Residue replacements in a nanobody designed against a Novosphingobium HPt domain-containing protein

The target, an HPt domain-containing protein from Novosphingobium: MSWSTVSDLEDKLAPLRQRFLERLRGNLPALLALREDLEDEIARMELIAAAHKIAGMAGTMGYPELGAAARMLEEGLVYRPGETTMSRADIDKLTDCIRALIGKD

The starting nanobody, numbered sequentially along its chain: QVQLQESGGGLVQAGGSLRLSCAGSGRFTSSLVVAWFRQAPGKEREFVSSIRLRSGTIVYRDSVKGRFTIARDNAANAVYLQMNSLKPEDTAVYYCAAYNLVSGDTYWGQGTQVTVSS

Here is the predicted structure of the unmutated complex.
């Protein structure tokens, strides 16, 4: 078994993953604030955009659970805009995923 | 692009107070969420508090609720973190961050040290 092939691939992906995780760290306070503003149409649009960006990147970065959580939130906001209780639960799931990835302190 | 500068850190005894300031090089716009994070030695940077500038919506980490207050001062183009009833576990480097909800960009300050002695 050769560890050099796995190490080479990880070397190429690690900087991209680190940058992505730092963007998630910056996203966290925004998601928490938007969670409290779901009756505001601008806040909902901003949340859809944030979730879309996370979902688009998460699979490529190797975080399928994060991607699924972001996609679920985006779909709920787009297709079921009146279901704010569900949207809050979806945000909570997404932020839990983010916390698990950026820090287990 | 916004550059952020924190100030107001220092050494204080437990039970004391400090006020941190986050000043922006450019005007803070309504599209920003301004947040405070902190990082203790050997630990990951953790969220403390934030304010969404459009709505004034404020969020606190549970462990600081009732002790810390975040506020915006438009005239000074700054966001403050008033820290009361400080505990040794609040010891950390405190960072200001701004997240632009339109562009998706995040800007970080350099940090200011807060040390709480018992």
């Amino acid at each position: 078994m050769s560890w050099s092939t796995v190490s080479d691939l990880e070397d190429k992906l690690a900087p991209l993953r680190q940058r992505f995780l730092e963007r998630l760290r910056g996203n966290l306070p925004a998601l928490l604030a938007l969670r409290e503003d779901l009756e505001d149409e601008i806040a909902r649009m901003e949340l859809i955009a944030a979730a879309h960006k996370i979902a688009g990147m998460a699979g490529t970065m190797g975080y399928p659970e994060l991607g699924a959580a972001a996609r679920m939130l985006e779909e709920g906001l787009v297709y079921r805009p009146g279901e704010t209780t569900m949207s809050r639960a979806d945000i909570d799931k997404l932020t839990d995923c983010i916390r698990a990835l950026i820090g287990k302190d | 692009q916004v550059q952020l500068q924190e100030s107001g850190g220092g050494l204080v005894q437990a039970g004391g107070s400090l006020r941190l300031s986050c000043a922006g090089s450019g005007r803070f716009t309504s599209s920003l969420v301004v947040a405070w994070f902190r990082q203790a030695p050997g630990k990951e940077r953790e969220f403390v508090s934030s304010i969404r500038l459009r709505s004034g919506t404020i969020v606190y980490r549970d462990s600081v609720k009732g002790r810390f207050t975040i506020a915006r001062d438009n005239a000074a183009n700054a966001v403050y973190l008033q820290m009361n009833s400080l505990k040794p576990e609040d010891t950390a480097v405190y960072y200001c961050a701004a997240y632009n909800l339109v562009s998706g960009d995040t800007y970080w300050g350099q940090g200011t040290q807060v040390t709480v002695s018992s």

All structures were computed, and each effect was inferred by comparing predicted interfaces rather than measured.

There was reason to expect that the first step, Ser30Asn with Gly104Arg, would weaken binding. Binder position 30, in CDR1, made no lasting contact in either form. In CDR3, Gly104 had only grazed target Arg23 and Lys53, whereas arginine put a positive charge close to that lysine. The salt bridge from binder Arg54 to target Glu46 also disappeared, as did the packing of binder Val59 on target Ala33. Repulsion and these losses may have contributed, and the starting design remained the current lead.

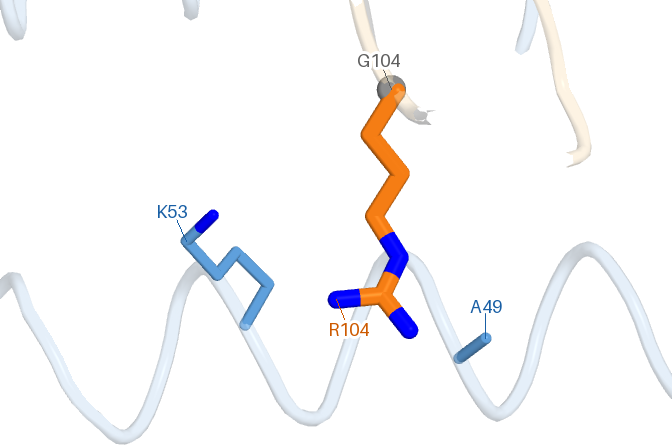
Gly104Arg near target Ala49 and Lys53, with the old side chain in gray, the new one in orange and target residues in blue. Only one of the repeated predictions is pictured each time, with dashes for its possible hydrogen bonds; only those that persist from model to model count as bonds in the text.

With Arg52Ser and Thr106Ser, predicted affinity fell sharply, and no reliable binding pose emerged. Binder Arg52, in CDR2, had packed against target Leu34 and Ala43 while forming salt bridges with Asp37, Asp40 and Glu46. Serine has neither the reach nor the charge to serve that acidic cluster. This seemed the likelier cause, although CDR3 residue Thr106, which rested on target Gly26, lost a methyl group at the same time.

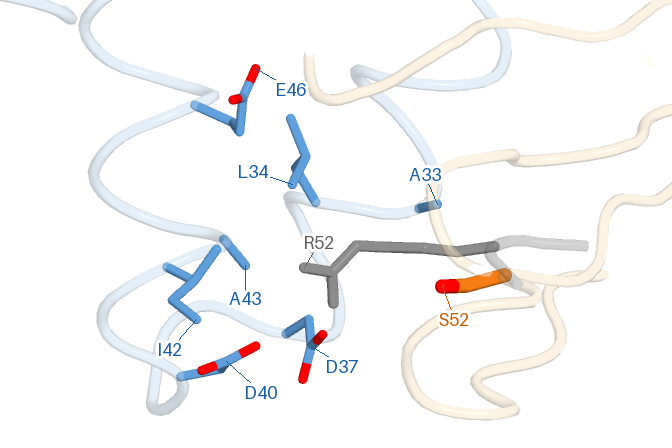
Arg52Ser with target Leu34, Asp37, Asp40, Ala43 and Glu46.

Ile58Thr with Asp105Glu was predicted to leave affinity about where it was. Neither binder position, in CDR2 and CDR3 respectively, held a steady contact with the target before or after, which probably explained the tolerance. The replacements were not kept.

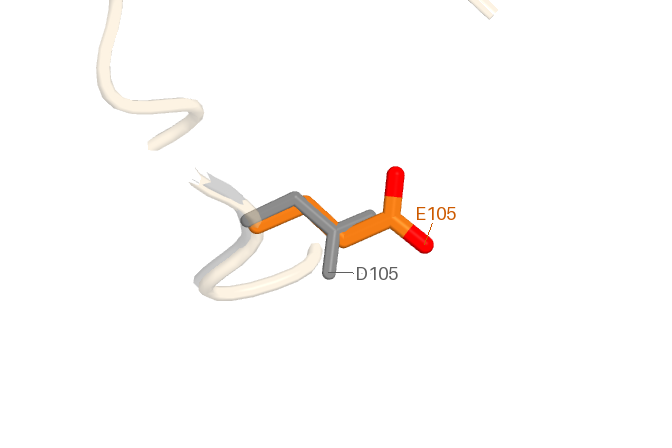
Asp105Glu, with no target residue near enough to be drawn.

Ala35Arg with Arg54Lys appeared, in the model, to impair binding severely, leaving no dependable pose. The small binder Ala35 had sat against target Pro29, where a long, charged chain would be hard to accommodate. Binder Arg54 had packed on target Ile42 and paired with Glu46. Lysine retained the charge but lacked arginine's broad hydrogen-bonding group, so either replacement could have been responsible.

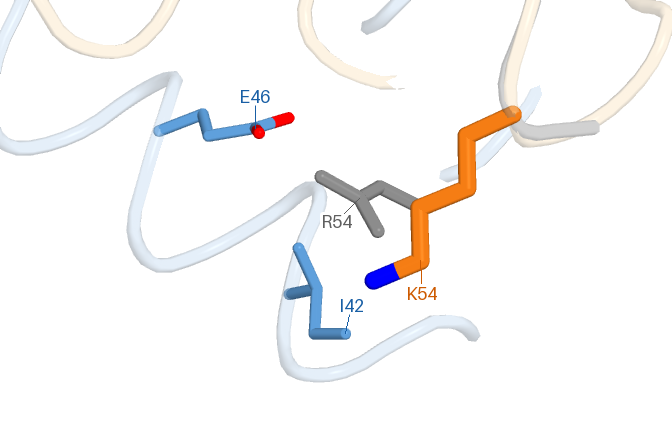
Arg54Lys, laid onto the current lead's pose, with target Ile42 and Glu46.

For Ser31Asn with Gly104Arg, the predicted change in binding was a decrease. Binder position 31, in CDR1, stayed clear of the target. Arg104 now lay against target Ala49 without finding an acidic partner, and binder Arg54 again lost its salt bridge to target Glu46. In this setting, the added packing apparently did not make up for that loss.

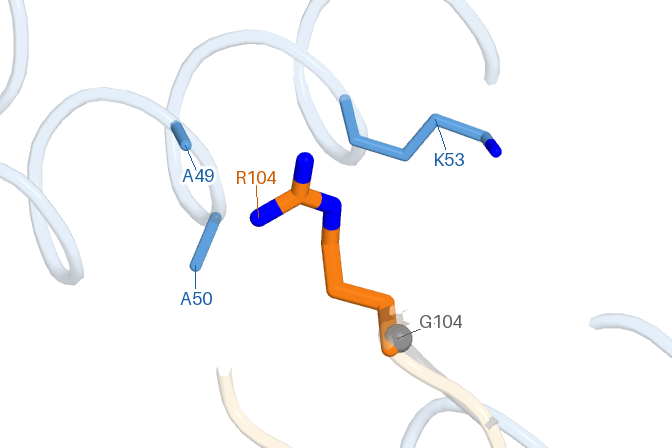
Gly104Arg with target Ala49, Ala50 and Lys53.

Once Tyr99Phe and Ser103Lys were introduced into CDR3, binding was expected to decline relative to the current lead. Binder Tyr99 had packed on target Gly26, Asn27 and Ala30 and hydrogen-bonded to Asn27. Phenylalanine, lacking the hydroxyl, lost that bond and settled on Gly26 and Pro29. Binder Lys103 merely brushed target Arg23 and Lys53, both like charges. Binder Leu101 traded target Glu46 for Asn27, Ala30 and Ala50, while framework Phe37 and Arg45 stopped packing on target Arg25. The rearrangement was too broad to assign to one cause.

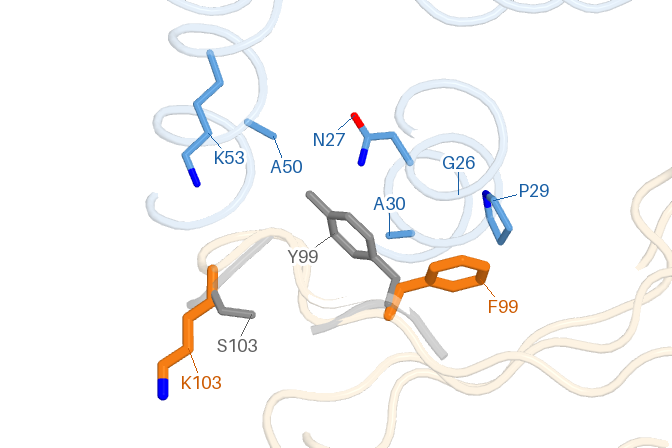
Tyr99Phe and Ser103Lys with target Gly26, Asn27, Pro29, Ala30 and Lys53.

There were grounds to expect that Tyr99Arg with Leu101Glu would make binding far weaker, and the model could not place this variant with confidence. Binder Leu101 had packed against target Leu34 and Glu46, so glutamate would bring a negative charge to a nonpolar side chain and another acid. Arginine at binder position 99 also removed the ring that had covered target Gly26 and Ala30.

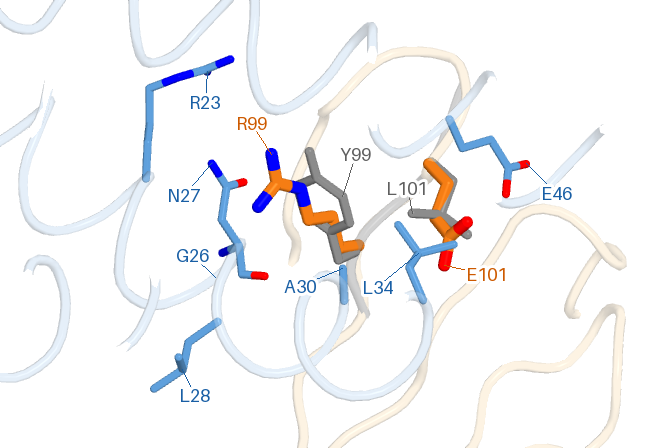
Tyr99Arg and Leu101Glu, laid onto the current lead's pose, with target Gly26, Asn27, Ala30, Leu34 and Glu46.

In the case of Arg52Ser with Arg54Gly, affinity was likely to drop steeply, and no convincing complex was predicted. These replacements stripped CDR2 of the positive charges facing target Asp37, Asp40 and Glu46, along with the long chains that had packed on Leu34, Ile42 and Ala43. The result suggested that the acidic patch needed a basic partner.

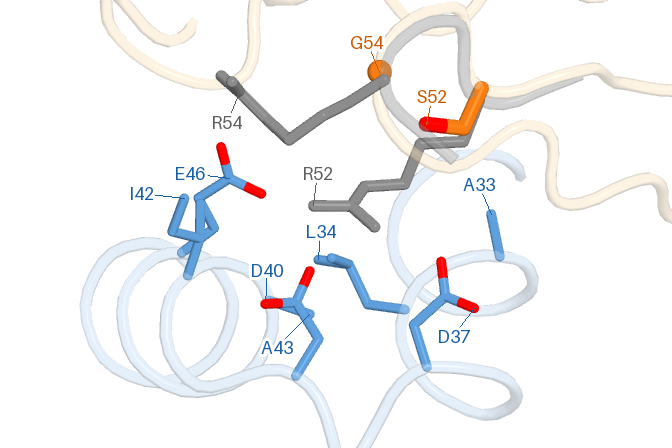
Arg52Ser and Arg54Gly, laid onto the current lead's pose, with target Asp37, Asp40, Ile42 and Glu46.

Val33Tyr with Leu101His was predicted to reduce affinity greatly, with no well-defined pose. Binder Val33, in CDR1, had fitted against target Pro29 and Ala30, where tyrosine may have been too large. Histidine at binder position 101 offered a more polar surface to target Leu34 than leucine had. Crowding and polarity could not be told apart here.

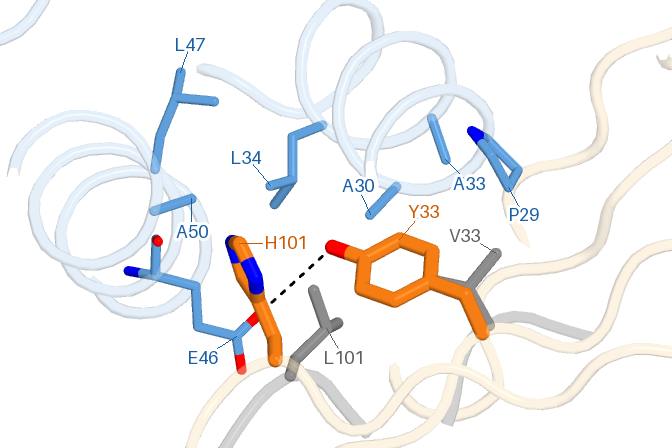
Val33Tyr and Leu101His with target Pro29, Ala30, Leu34 and Glu46.

Thr57Arg with Tyr99Gln appeared to impair predicted binding heavily, even though the new contacts looked reasonable. Binder Thr57, in CDR2, had packed on target Glu36 and Asp37 and hydrogen-bonded to Asp37. Arginine formed a salt bridge with Asp37 and both packed on Glu36 and bonded to its backbone. Binder Gln99 bonded to the backbone of target Gly26 but gave up the tyrosine's packing and its bond to Asn27. Binder Leu101 gained target Ala30, and framework Trp108 left target Arg25. The new polar contacts perhaps could not replace the lost aromatic packing.

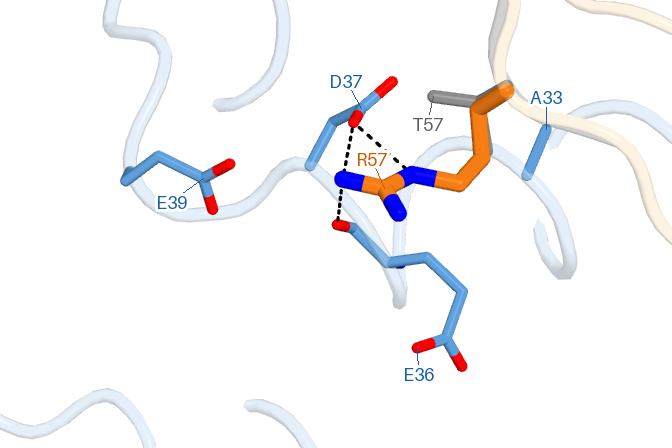
Thr57Arg with target Ala33, Glu36, Asp37 and Glu39.

The computed change in binding for Ser55Asn with Tyr99Leu was a large decrease, and the pose became uncertain. Binder Ser55, in CDR2, had hydrogen-bonded to target Asp37, a geometry the longer asparagine might not reproduce. Leucine kept binder position 99 hydrophobic but supplied neither a flat ring nor a hydroxyl for target Asn27.

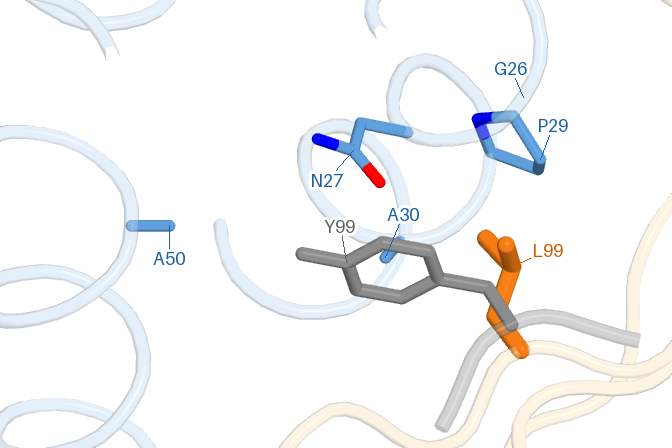
Tyr99Leu with target Gly26, Asn27, Pro29 and Ala30.

With Val33Pro and Tyr99Phe in place, binding was expected to fall far below that of the current lead, and no trustworthy pose was found. Phenylalanine at binder position 99 had earlier been compatible with a defined complex, which cast suspicion on the proline. It may have distorted the backbone that presented binder Val33 to target Pro29 and Ala30, though it was not tested alone.

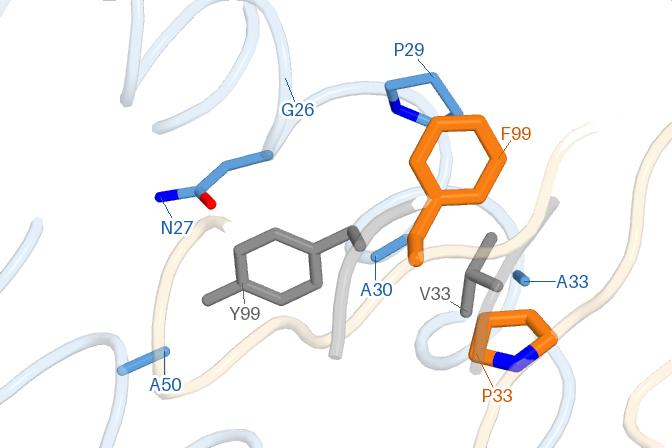
Val33Pro and Tyr99Phe with target Gly26, Asn27, Pro29 and Ala30.

There was reason to expect that Arg52Asn with Leu101Lys would weaken binding greatly, as the model settled on no clear arrangement. Asparagine, like serine, was too short and uncharged to reproduce the salt bridges of binder Arg52. Lysine at binder position 101 might in principle have paired with target Glu46, but it also brought charge toward target Leu34, and any benefit went unseen.

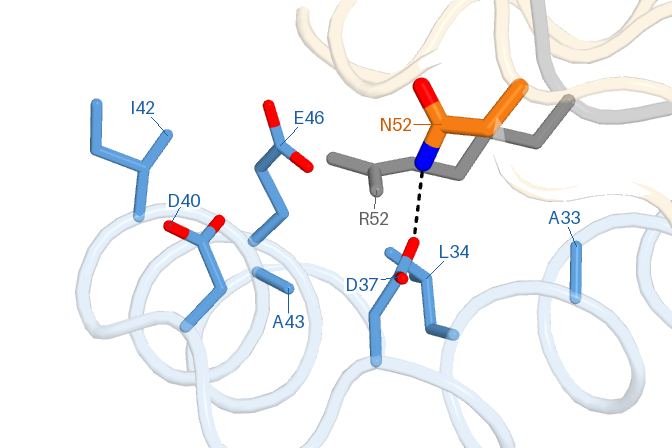
Arg52Asn with target Leu34, Asp37, Asp40 and Glu46.

Given Thr57Asp and Val59Phe, affinity would probably decrease sharply, and the predicted placement was unreliable. Aspartate put a negative charge where binder Thr57 had touched target Glu36 and Asp37, inviting repulsion. Phenylalanine may also have overfilled the space where binder Val59 met target Leu32 and Ala33.

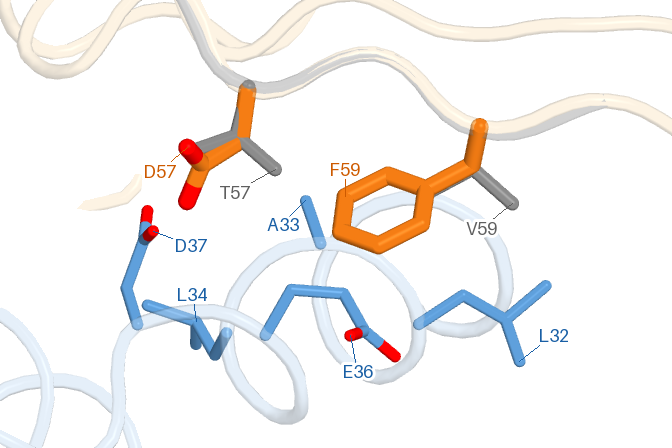
Thr57Asp and Val59Phe, laid onto the current lead's pose, with target Leu32, Ala33, Glu36 and Asp37.

Arg54Lys with Thr106Trp was predicted to lower affinity drastically, again without a credible pose. Binder Thr106 had lain against target Gly26, close to the helix backbone, where an indole ring might not fit. Lysine may also have altered the pairing with target Glu46. Because both trials of Arg54Lys included a bulky replacement elsewhere, its own cost remained unknown.

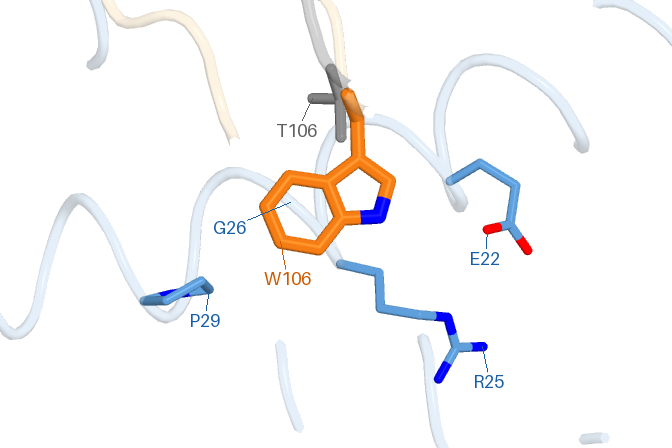
Thr106Trp with target Glu22, Arg25, Gly26 and Pro29.

Leu101Phe with Ser103Gln appeared to improve binding in the prediction, and the variant became the current lead. Binder Phe101 kept the leucine's contacts with target Leu34 and Glu46 and extended to Ala30, while Gln103, like the serine, only skimmed target Lys53. The broader nonpolar ring was the more plausible source of the gain, although it was not isolated. The gain came despite binder Val59 leaving target Ala33, and binder Tyr99 losing both its packing on target Gly26 and its bond to Asn27.

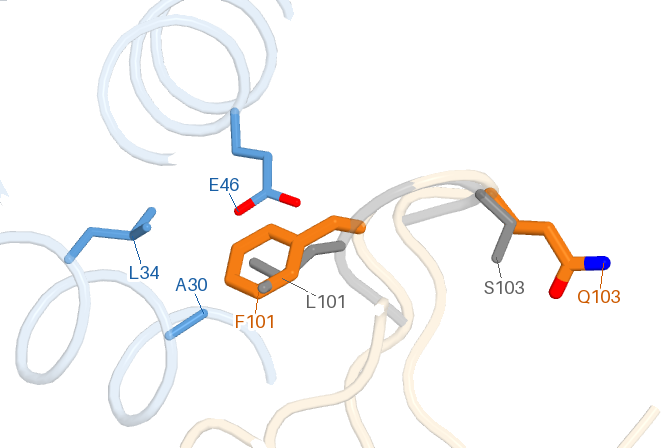
Leu101Phe and Ser103Gln with target Ala30, Leu34 and Glu46.

For Ser31Asn with Gly104Arg, now added to the design carrying Phe101 and Gln103, the predicted change in binding was an increase, and both were kept. Binder Asn31 still made no steady contact. Where glycine had grazed target Arg23, Asn27 and Lys53, binder Arg104 formed a salt bridge with target Glu46. Binder Arg52 released that glutamate and Ala43, and binder Thr106 gained a hydrogen bond to the backbone of target Gly26. The same pair had been unfavorable in the starting design, so the neighboring CDR3 replacements had probably helped steer the arginine toward an acidic partner.

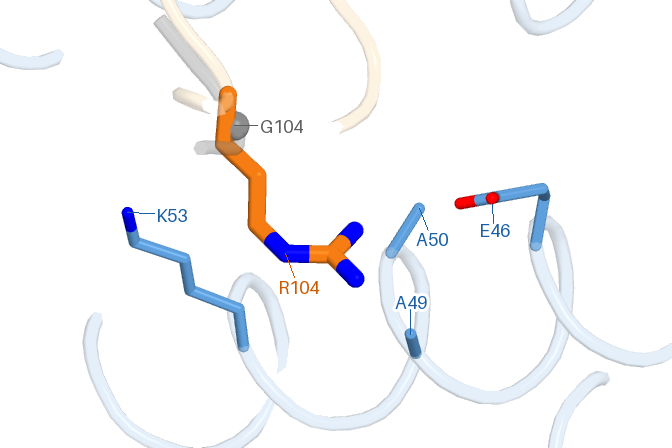
Gly104Arg with target Glu46, Ala49, Ala50 and Lys53.

Once Ser50Arg and Thr57Ala were made, binding was expected to drop far below that of the current lead, with no secure pose, and neither was kept. Binder Ser50, in CDR2, had only just reached target Pro29, and arginine could have crowded that closely packed region. Alanine at binder position 57 removed the hydroxyl that had bonded to target Asp37.

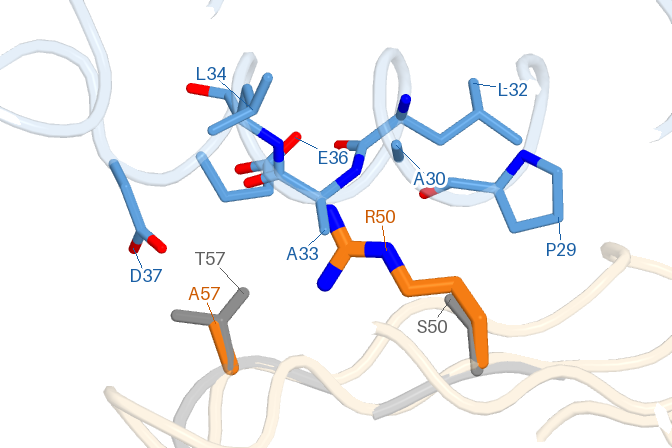
Ser50Arg and Thr57Ala, laid onto the current lead's pose, with target Pro29, Leu32, Glu36 and Asp37.

The best design overall carried Ser31Asn, Leu101Phe, Ser103Gln and Gly104Arg. Its interface was confidently modelled, and its predicted binding was far better than that of the starting nanobody.

Its sequence: QVQLQESGGGLVQAGGSLRLSCAGSGRFTSNLVVAWFRQAPGKEREFVSSIRLRSGTIVYRDSVKGRFTIARDNAANAVYLQMNSLKPEDTAVYYCAAYNFVQRDTYWGQGTQVTVSS

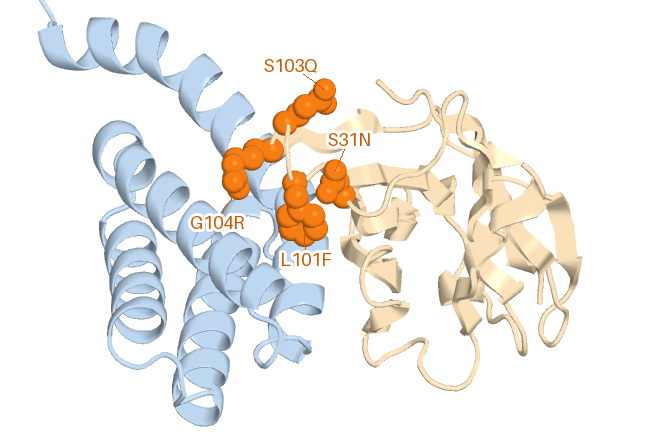
The whole final complex, with the target in pale blue, the binder in pale orange and side chains that differ from the start as orange spheres.

The predictions favored a close, largely nonpolar fit along the target helix from Arg25 to Leu34. Binder Val33, Ala35, Phe37 and Phe47 surrounded target Pro29, Val59 met Leu32, and Phe101 spanned Ala30, Leu34 and Glu46. Tyrosine was preferred at binder position 99, where it packed on target Ala30 and, in the final model, again bonded to Asn27. Binder Thr106 engaged target Gly26, and framework Glu44, Arg45 and Trp108 held target Arg25.

At the target's acidic patch, the predictions favored long basic side chains supported by small hydroxyl groups. Binder Arg52 paired with Asp37 and Asp40, while Ser55 and Thr57 bonded to Asp37. Binder Arg54 ended up packing on target Ile42, and Arg104 was favored only in the setting where it reached Glu46. With the caution that replacements always came in pairs, the predictions argued against shortening Arg52, replacing Tyr99, putting bulk at binder positions 33, 35, 50, 59 or 106, making position 101 polar or charged, and setting like charges beside target Asp37 or Lys53.